Substitutions in a minibinder against a BMC domain-containing protein

The target is a BMC domain-containing protein from Bacillota, possibly a single domain of a longer chain: MKGTALGLIETVGLTAAVTALDAACKTADVTLVGYEKVIGAGKAVSVAIQVVGEVAAVQAAVNAGAAAGGRVGKVLAARVIPRPHEEVDQLIKKFEKNLKKEEKKEE

The starting design is an 88-residue minibinder: SPEEGVRRILRVLLKILQENRPKSLAQFAKLLEPLDRAIAKDEEFDANHPDFNIAFEKIMAIRTALAAGKSADKERQDAIATLKRLLN

All structures and binding outcomes here come from computation, not from measurement.

The binder's helix 2 lies along the target helix carrying Leu14, Thr15 and Val18, where binder Asp36 hydrogen-bonds to the backbone of the first two and to the threonine side chain. The following loop and helix 3 cover the target's strands around Tyr35, Lys37 and Val45. Each mutant is built on the reference, the best design so far, and compared with it. Substitutions are always in the binder.

The first mutant combines A26Y in helix 2 with E43W in the loop. Ala26 only grazes target Asp22, and Glu43 target Lys43. The pair is predicted to make a far poorer binder than the reference. Both rings merely graze the same partners, so the added bulk seems to buy nothing, though the contacts do not explain so large a loss.

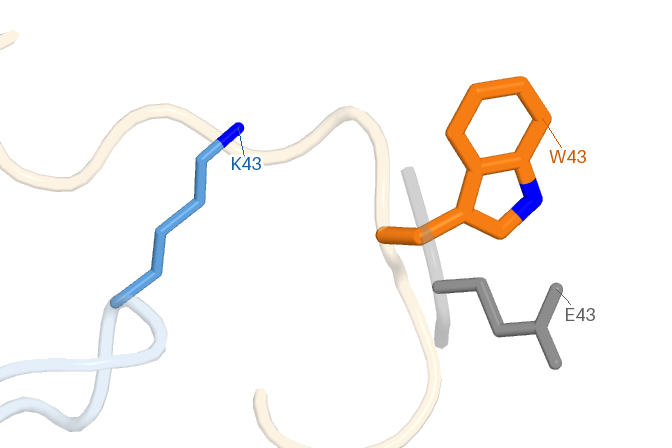
E43W beside target Lys43, with the old side chain in gray, the new one in orange and target residues in blue. These views use one predicted model apiece and draw its polar contacts as dashes; the description keeps to bonds found in a majority of the models.

T64S and A67Q alter two helix 3 residues that lightly touch target Leu32 and Leu21, respectively. This mutant is expected to come out about level with the reference. Gln67 reaches target Cys25, but Ser64 has no steady partner and some packing on target Val18, Leu21 and Leu32 is lost elsewhere. Gain and loss may cancel.

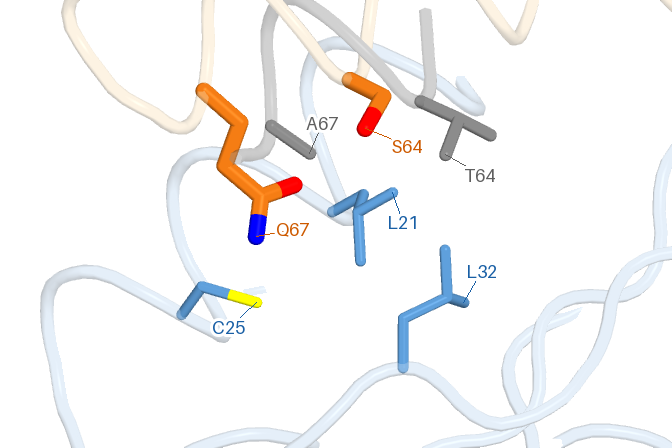
A67Q and T64S with target Leu21, Cys25 and Leu32.

D42S, F45V and N48E all fall in the loop. Asp42 has no steady contact, Phe45 brushes target Lys43 and Val45, and Asn48 brushes target Lys37 and Ile39. The computed verdict is a large impairment. Ser42 gains a backbone hydrogen bond to target Lys43, but Val45 of the binder hardly reaches the target and Glu48 has no steady partner. Hydrogen bonds from binder Ala47 to target Lys37 and binder Glu57 to target Tyr35 disappear, suggesting that the loop's shape matters beyond its own contacts.

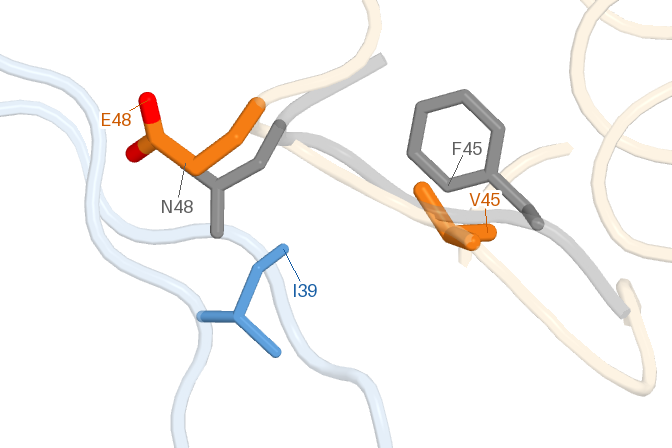
F45V and N48E near target Ile39, with the old binder laid onto the new pose.

A26M and N48Q lengthen two side chains that skim the target, one at Asp22, the other at Lys37 and Ile39. Afterwards, predicted affinity is lower. Met26 stays peripheral. Gln48 packs against target Ile39, while binder Ala47 loses both its own packing there and its backbone hydrogen bond to target Lys37, probably a poor exchange.

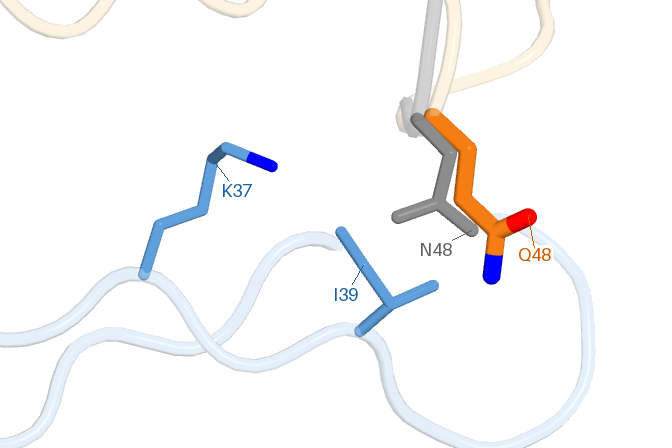
N48Q with target Lys37 and Ile39.

L25I, L32V and I39L reshape three hydrophobic residues of helix 2. Leu25 rests on target Val18, Leu21 and Asp22, binder Leu32 on target Leu14 with a backbone hydrogen bond to Thr15, and binder Ile39 on target Val45. With all three in, modelled affinity falls steeply. The complex no longer has a reliable pose. Branching next to the backbone at 25 and 32 could disturb the helix or its fit, but no single substitution can be blamed.

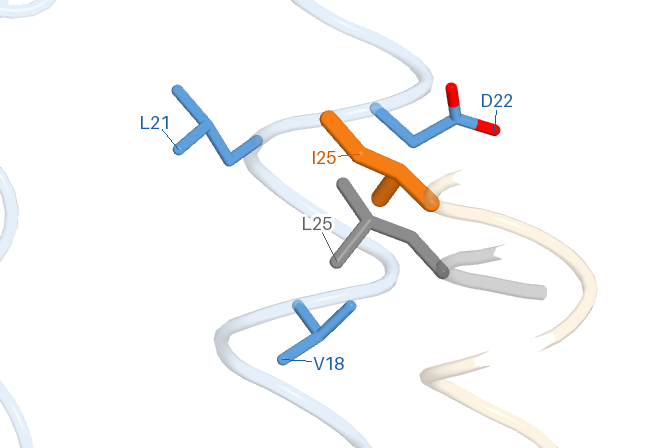
L25I with target Val18, Leu21 and Asp22.

The next mutant carries I39T, E57A and R63D. Binder Ile39 packs against target Val45, and in helix 3 Glu57 hydrogen-bonds to target Tyr35 while Arg63 lies across target Val18, Leu21, Leu32 and Tyr35. The set is predicted to give a better binder, and it becomes the reference. All three new residues touch the target only lightly. Binder Phe56 gains packing on target Glu36, but several other contacts go, so the contacts do not account for the gain. Removing a bulky charged arginine from a hydrophobic patch might help.

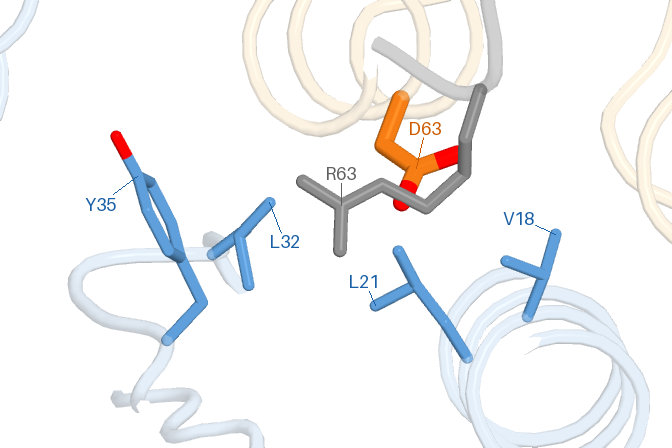
R63D with target Val18, Leu21, Leu32 and Tyr35.

I59F enlarges a helix 3 residue that sits on target Leu14. It should finish roughly even with the reference. The ring also reaches target Val18 and Tyr35, but binder Ala29 and Glu33 each lose a contact with target Thr15. The extra packing may come at the price of nudging helix 2.

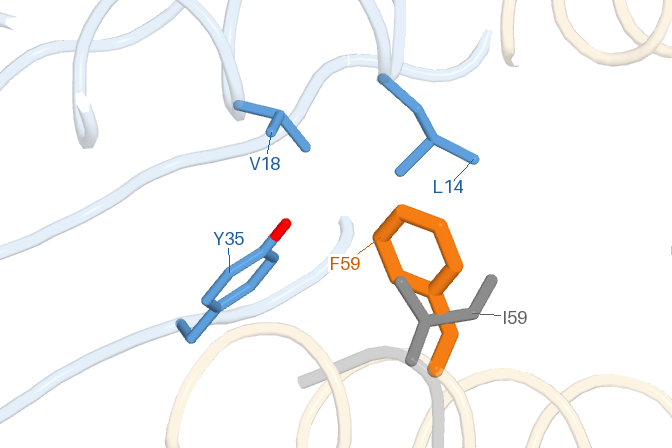
I59F with target Leu14, Val18 and Tyr35.

A26K and N53Q replace an alanine at the fringe of target Asp22 and a helix 3 asparagine that hydrogen-bonds to target Lys37. The prediction is weaker binding. Lys26 forms no salt bridge with the aspartate, Gln53 loses the hydrogen bond, and binder Ala47 slips off target Ile39. Asparagine's shorter reach may be what suits the lysine.

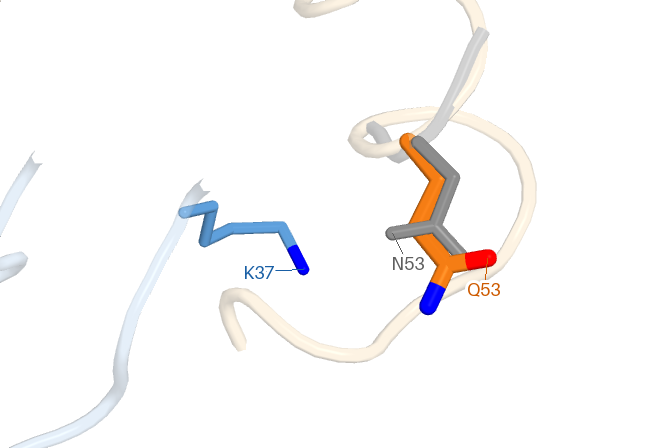
N53Q with target Lys37.

A29K and A57Y replace two alanines. Ala29 sits against target Val18 and Thr19, with a backbone hydrogen bond to Thr15, and Ala57 just touches target Tyr35. After these substitutions, computed affinity is much lower. No dependable pose emerges. Lysine may not fit where the two helices meet so closely, although the tyrosine could also be responsible.

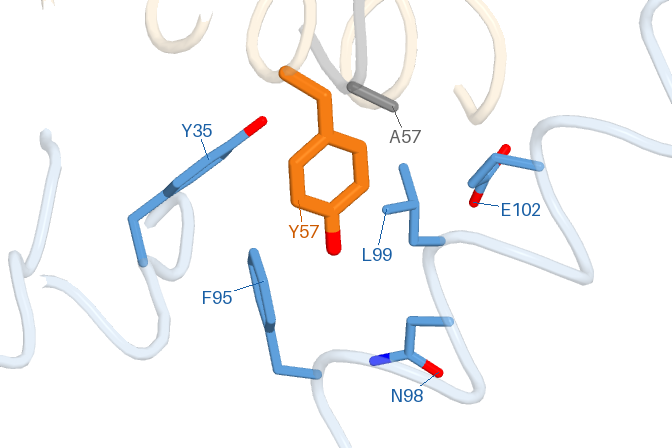
A57Y with target Tyr35, Phe95, Asn98, Leu99 and Glu102.

A57E, on its own, returns the starting glutamate to that spot at the edge of target Tyr35. With it in place, predicted affinity rises, and the mutant becomes the reference. Glu57 packs against target Glu102 despite their like charges, so the contacts offer no clear explanation. The result does suggest that the earlier triple mutant owed its gain to I39T, R63D or both.

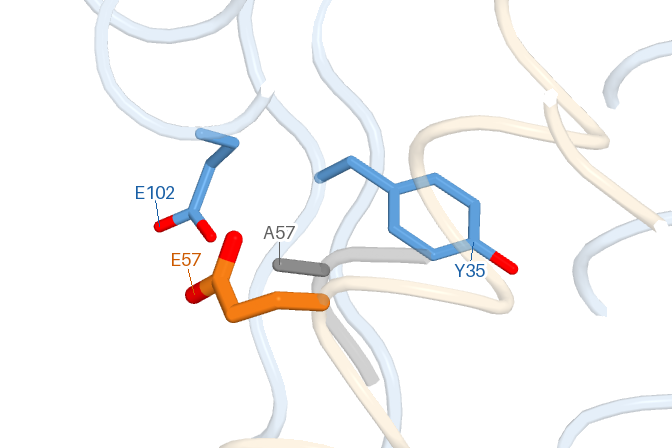
A57E with target Tyr35 and Glu102.

D42E and F56L change a loop residue with no steady partner and a helix 3 ring that spans target Leu14, Tyr35, Glu36, Lys37 and Val47. The mutant is predicted to bind less well than the reference. Glu42 still finds no partner, and Leu56 keeps only target Leu14 and Lys37. Despite some new packing elsewhere, leucine probably underfills this site between the target's helix and strands.

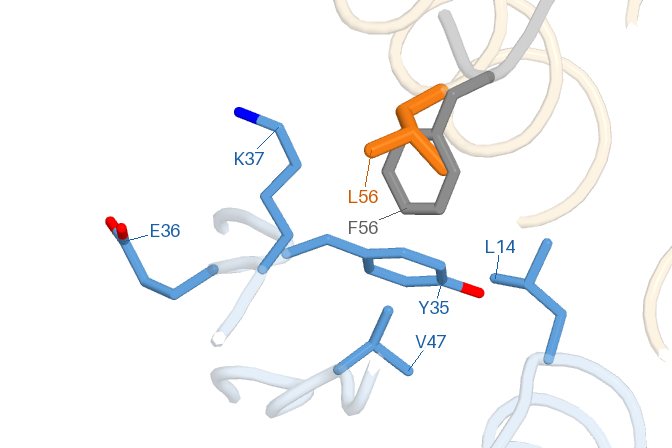
F56L with target Leu14, Tyr35, Glu36, Lys37 and Val47.

A47P and D63M come next. Ala47 in the loop packs against target Ile39, and Asp63, in the current reference, against target Val18 and Tyr35, hydrogen-bonding to the tyrosine. This mutant is expected to come out ahead, and it takes over as the reference. Pro47 makes a backbone hydrogen bond to target Lys37 and covers target Ile39, Lys43 and Val45. Met63 lies on target Val18 and Leu21, and binder Phe28, Leu35 and Phe52 gain packing. Proline may stiffen the loop while methionine suits the hydrophobic patch, but their shares cannot be separated.

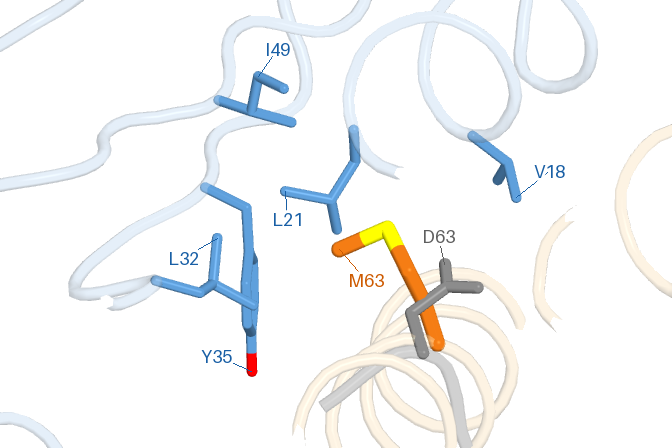
D63M with target Val18, Leu21, Leu32, Tyr35 and Ile49.

I59V trims one carbon from the isoleucine on target Leu14. The computed verdict is essentially no change. Val59 keeps only a faint contact. Since phenylalanine alone was also neutral, this position seems tolerant of hydrophobic size.

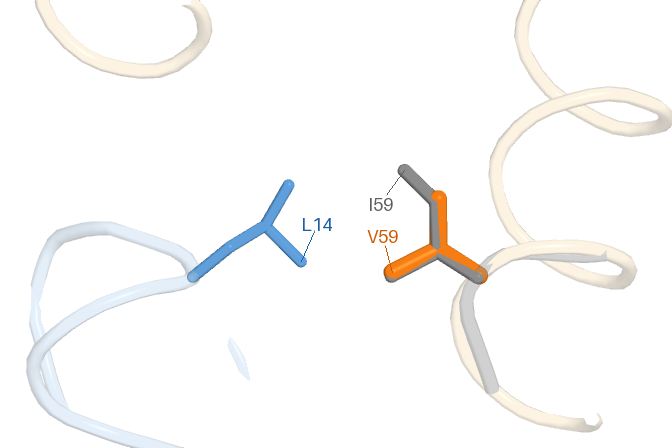
I59V with target Leu14.

E33M removes a charge from helix 2, where Glu33 packs on target Thr15 and shares a backbone hydrogen bond with it. Afterwards, predicted affinity is about the same. Met33 keeps both contacts, neither of which appears to need a carboxylate.

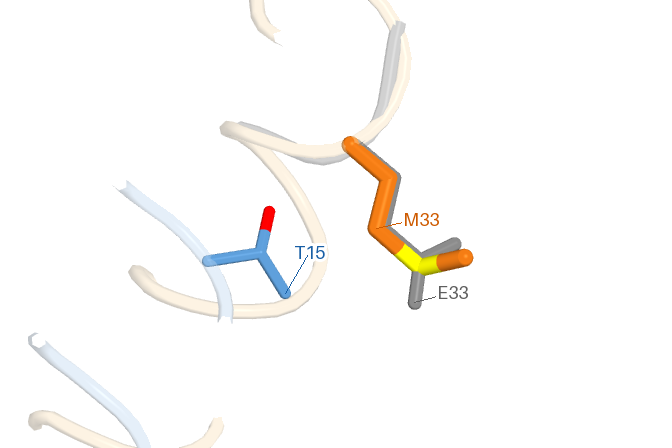
E33M with target Thr15.

P47T, E57K and M60L arrive together. Pro47 holds the loop against target Lys37, Ile39, Lys43 and Val45. In helix 3, Glu57 now hydrogen-bonds to target Tyr35 and Met60 packs on it. With these in the binder, modelled affinity falls. Thr47 and Lys57 make only glancing contacts and both hydrogen bonds vanish, while Leu60 keeps target Tyr35 and adds Phe95. The loosened loop is a plausible cause, though not an isolated one.

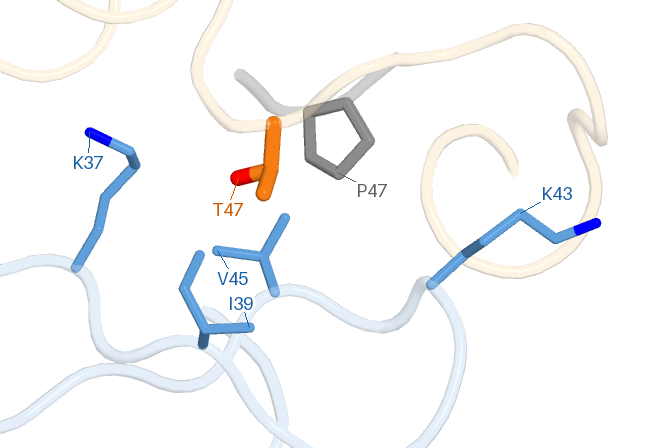
P47T with target Lys37, Ile39, Lys43 and Val45.

E33D, E57I and D78K replace three acids: Glu33 on target Thr15, Glu57 bonded to target Tyr35, and Asp78 of helix 4, close to the like charge of target Glu106. The binder is predicted to be about as good as the reference. Asp33 keeps only the backbone hydrogen bond, Ile57 loses the bond to the tyrosine, and Lys78 packs on target Glu106. Relief of repulsion may offset the losses, or each effect may simply be small.

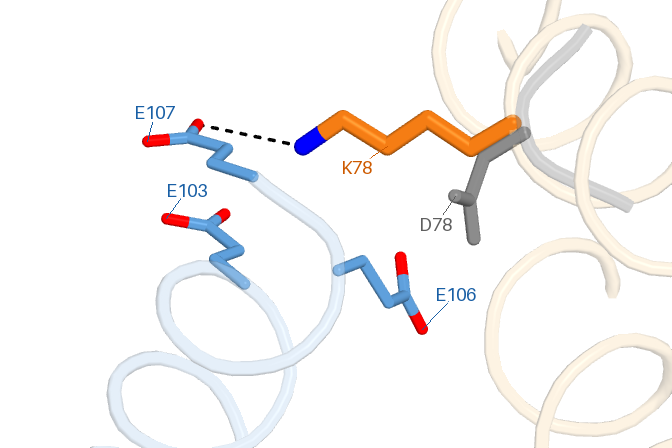
D78K with target Glu103, Glu106 and Glu107.

F56L, E57Q and M63I all lie in helix 3. Phe56 covers target Leu14, Glu36, Lys37 and Val47, Glu57 bonds to target Tyr35, and Met63 covers target Val18 and Leu21. The mutant should fall behind the reference in predicted binding. Leu56 touches target Tyr35 but loses Glu36 and Val47, Gln57 turns to target Glu102, and Ile63 keeps only target Val18. Both mutants containing F56L fare worse, which points to the ring without proving the case.

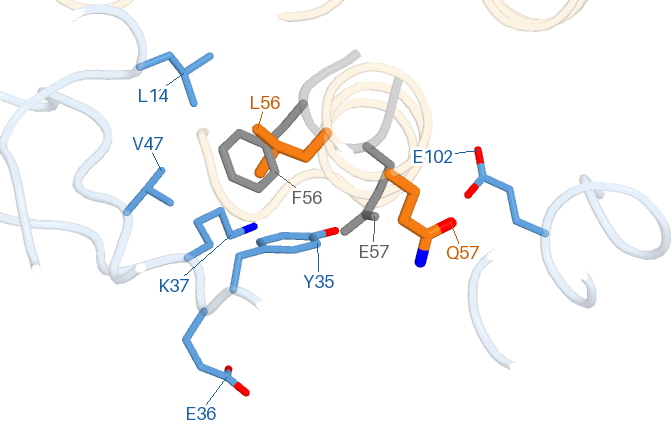
F56L and E57Q with target Leu14, Tyr35, Glu36, Lys37, Val47 and Glu102.

L35I swaps the helix 2 leucine resting on target Leu14 for its isomer. The prediction is little or no change in binding. Ile35 makes the same contact, so either shape appears to serve.

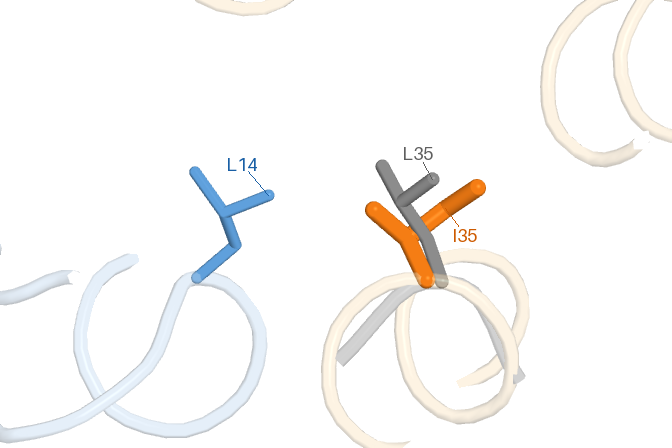
L35I with target Leu14.

D36E, N53G and I59F affect the aspartate bonded to target Leu14 and Thr15, the asparagine bonded to target Lys37, and the isoleucine packed on target Leu14. After them, computed affinity is lower. Glu36 keeps two of the hydrogen bonds but loses the one to the backbone of target Thr15, as do binder Ala29 and Glu33. Gly53 gives up its bond, and Phe59 has no steady contact. Since I59F alone was neutral, the polar losses are the likelier cause.

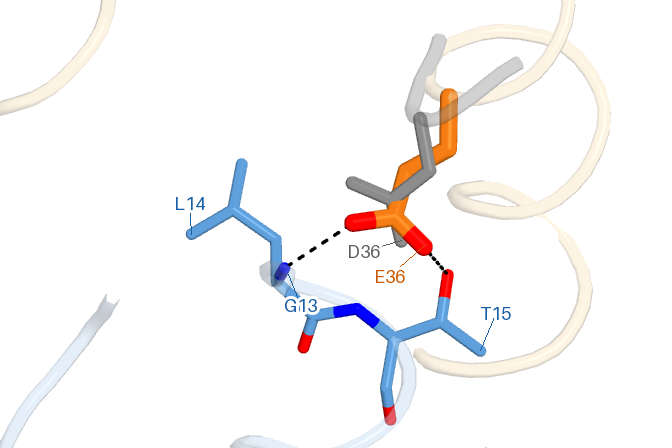
D36E with target Gly13, Leu14 and Thr15.

The best design overall is the reference established by A47P and D63M. It differs from the start by I39T, A47P and R63M, has a confidently modelled interface, and is predicted to bind far better: SPEEGVRRILRVLLKILQENRPKSLAQFAKLLEPLDRATAKDEEFDPNHPDFNIAFEKIMAIMTALAAGKSADKERQDAIATLKRLLN

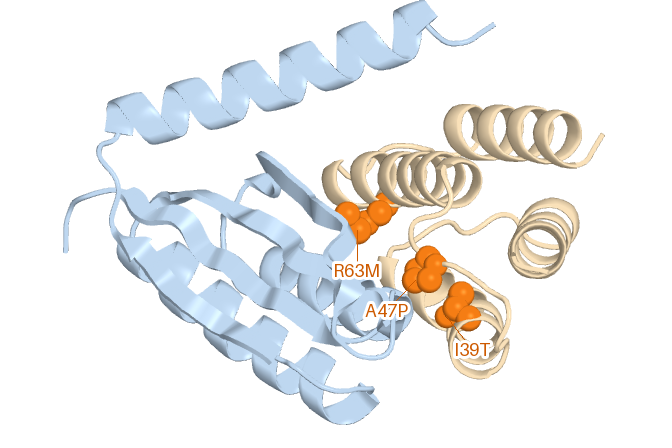
The final complex, with the target in pale blue, the binder in pale orange and the side chains that differ from the start as orange spheres.

The predictions favor hydrophobic cover for target Leu14, Val18 and Leu21, supplied by binder Leu25, Phe28, Leu32 and Met63, with a small residue at 29 where the helices meet. On the target's strands they favor an aromatic ring at binder position 56, Phe52 and Met60 nearby, and proline at 47 against target Ile39 and Val45. The preferred polar anchors are short: binder Asp36 at the start of the target helix and Asn53 at target Lys37. Glutamate beats alanine at 57, while 33, 35 and 59 tolerate the single substitutions tried. Much of this rests on combined substitutions. With that caution, the predictions argue against bulk at 26 and 29, shrinking Phe56, reworking the loop at 42 to 45 or 48, and changing several helix 2 hydrophobics at once.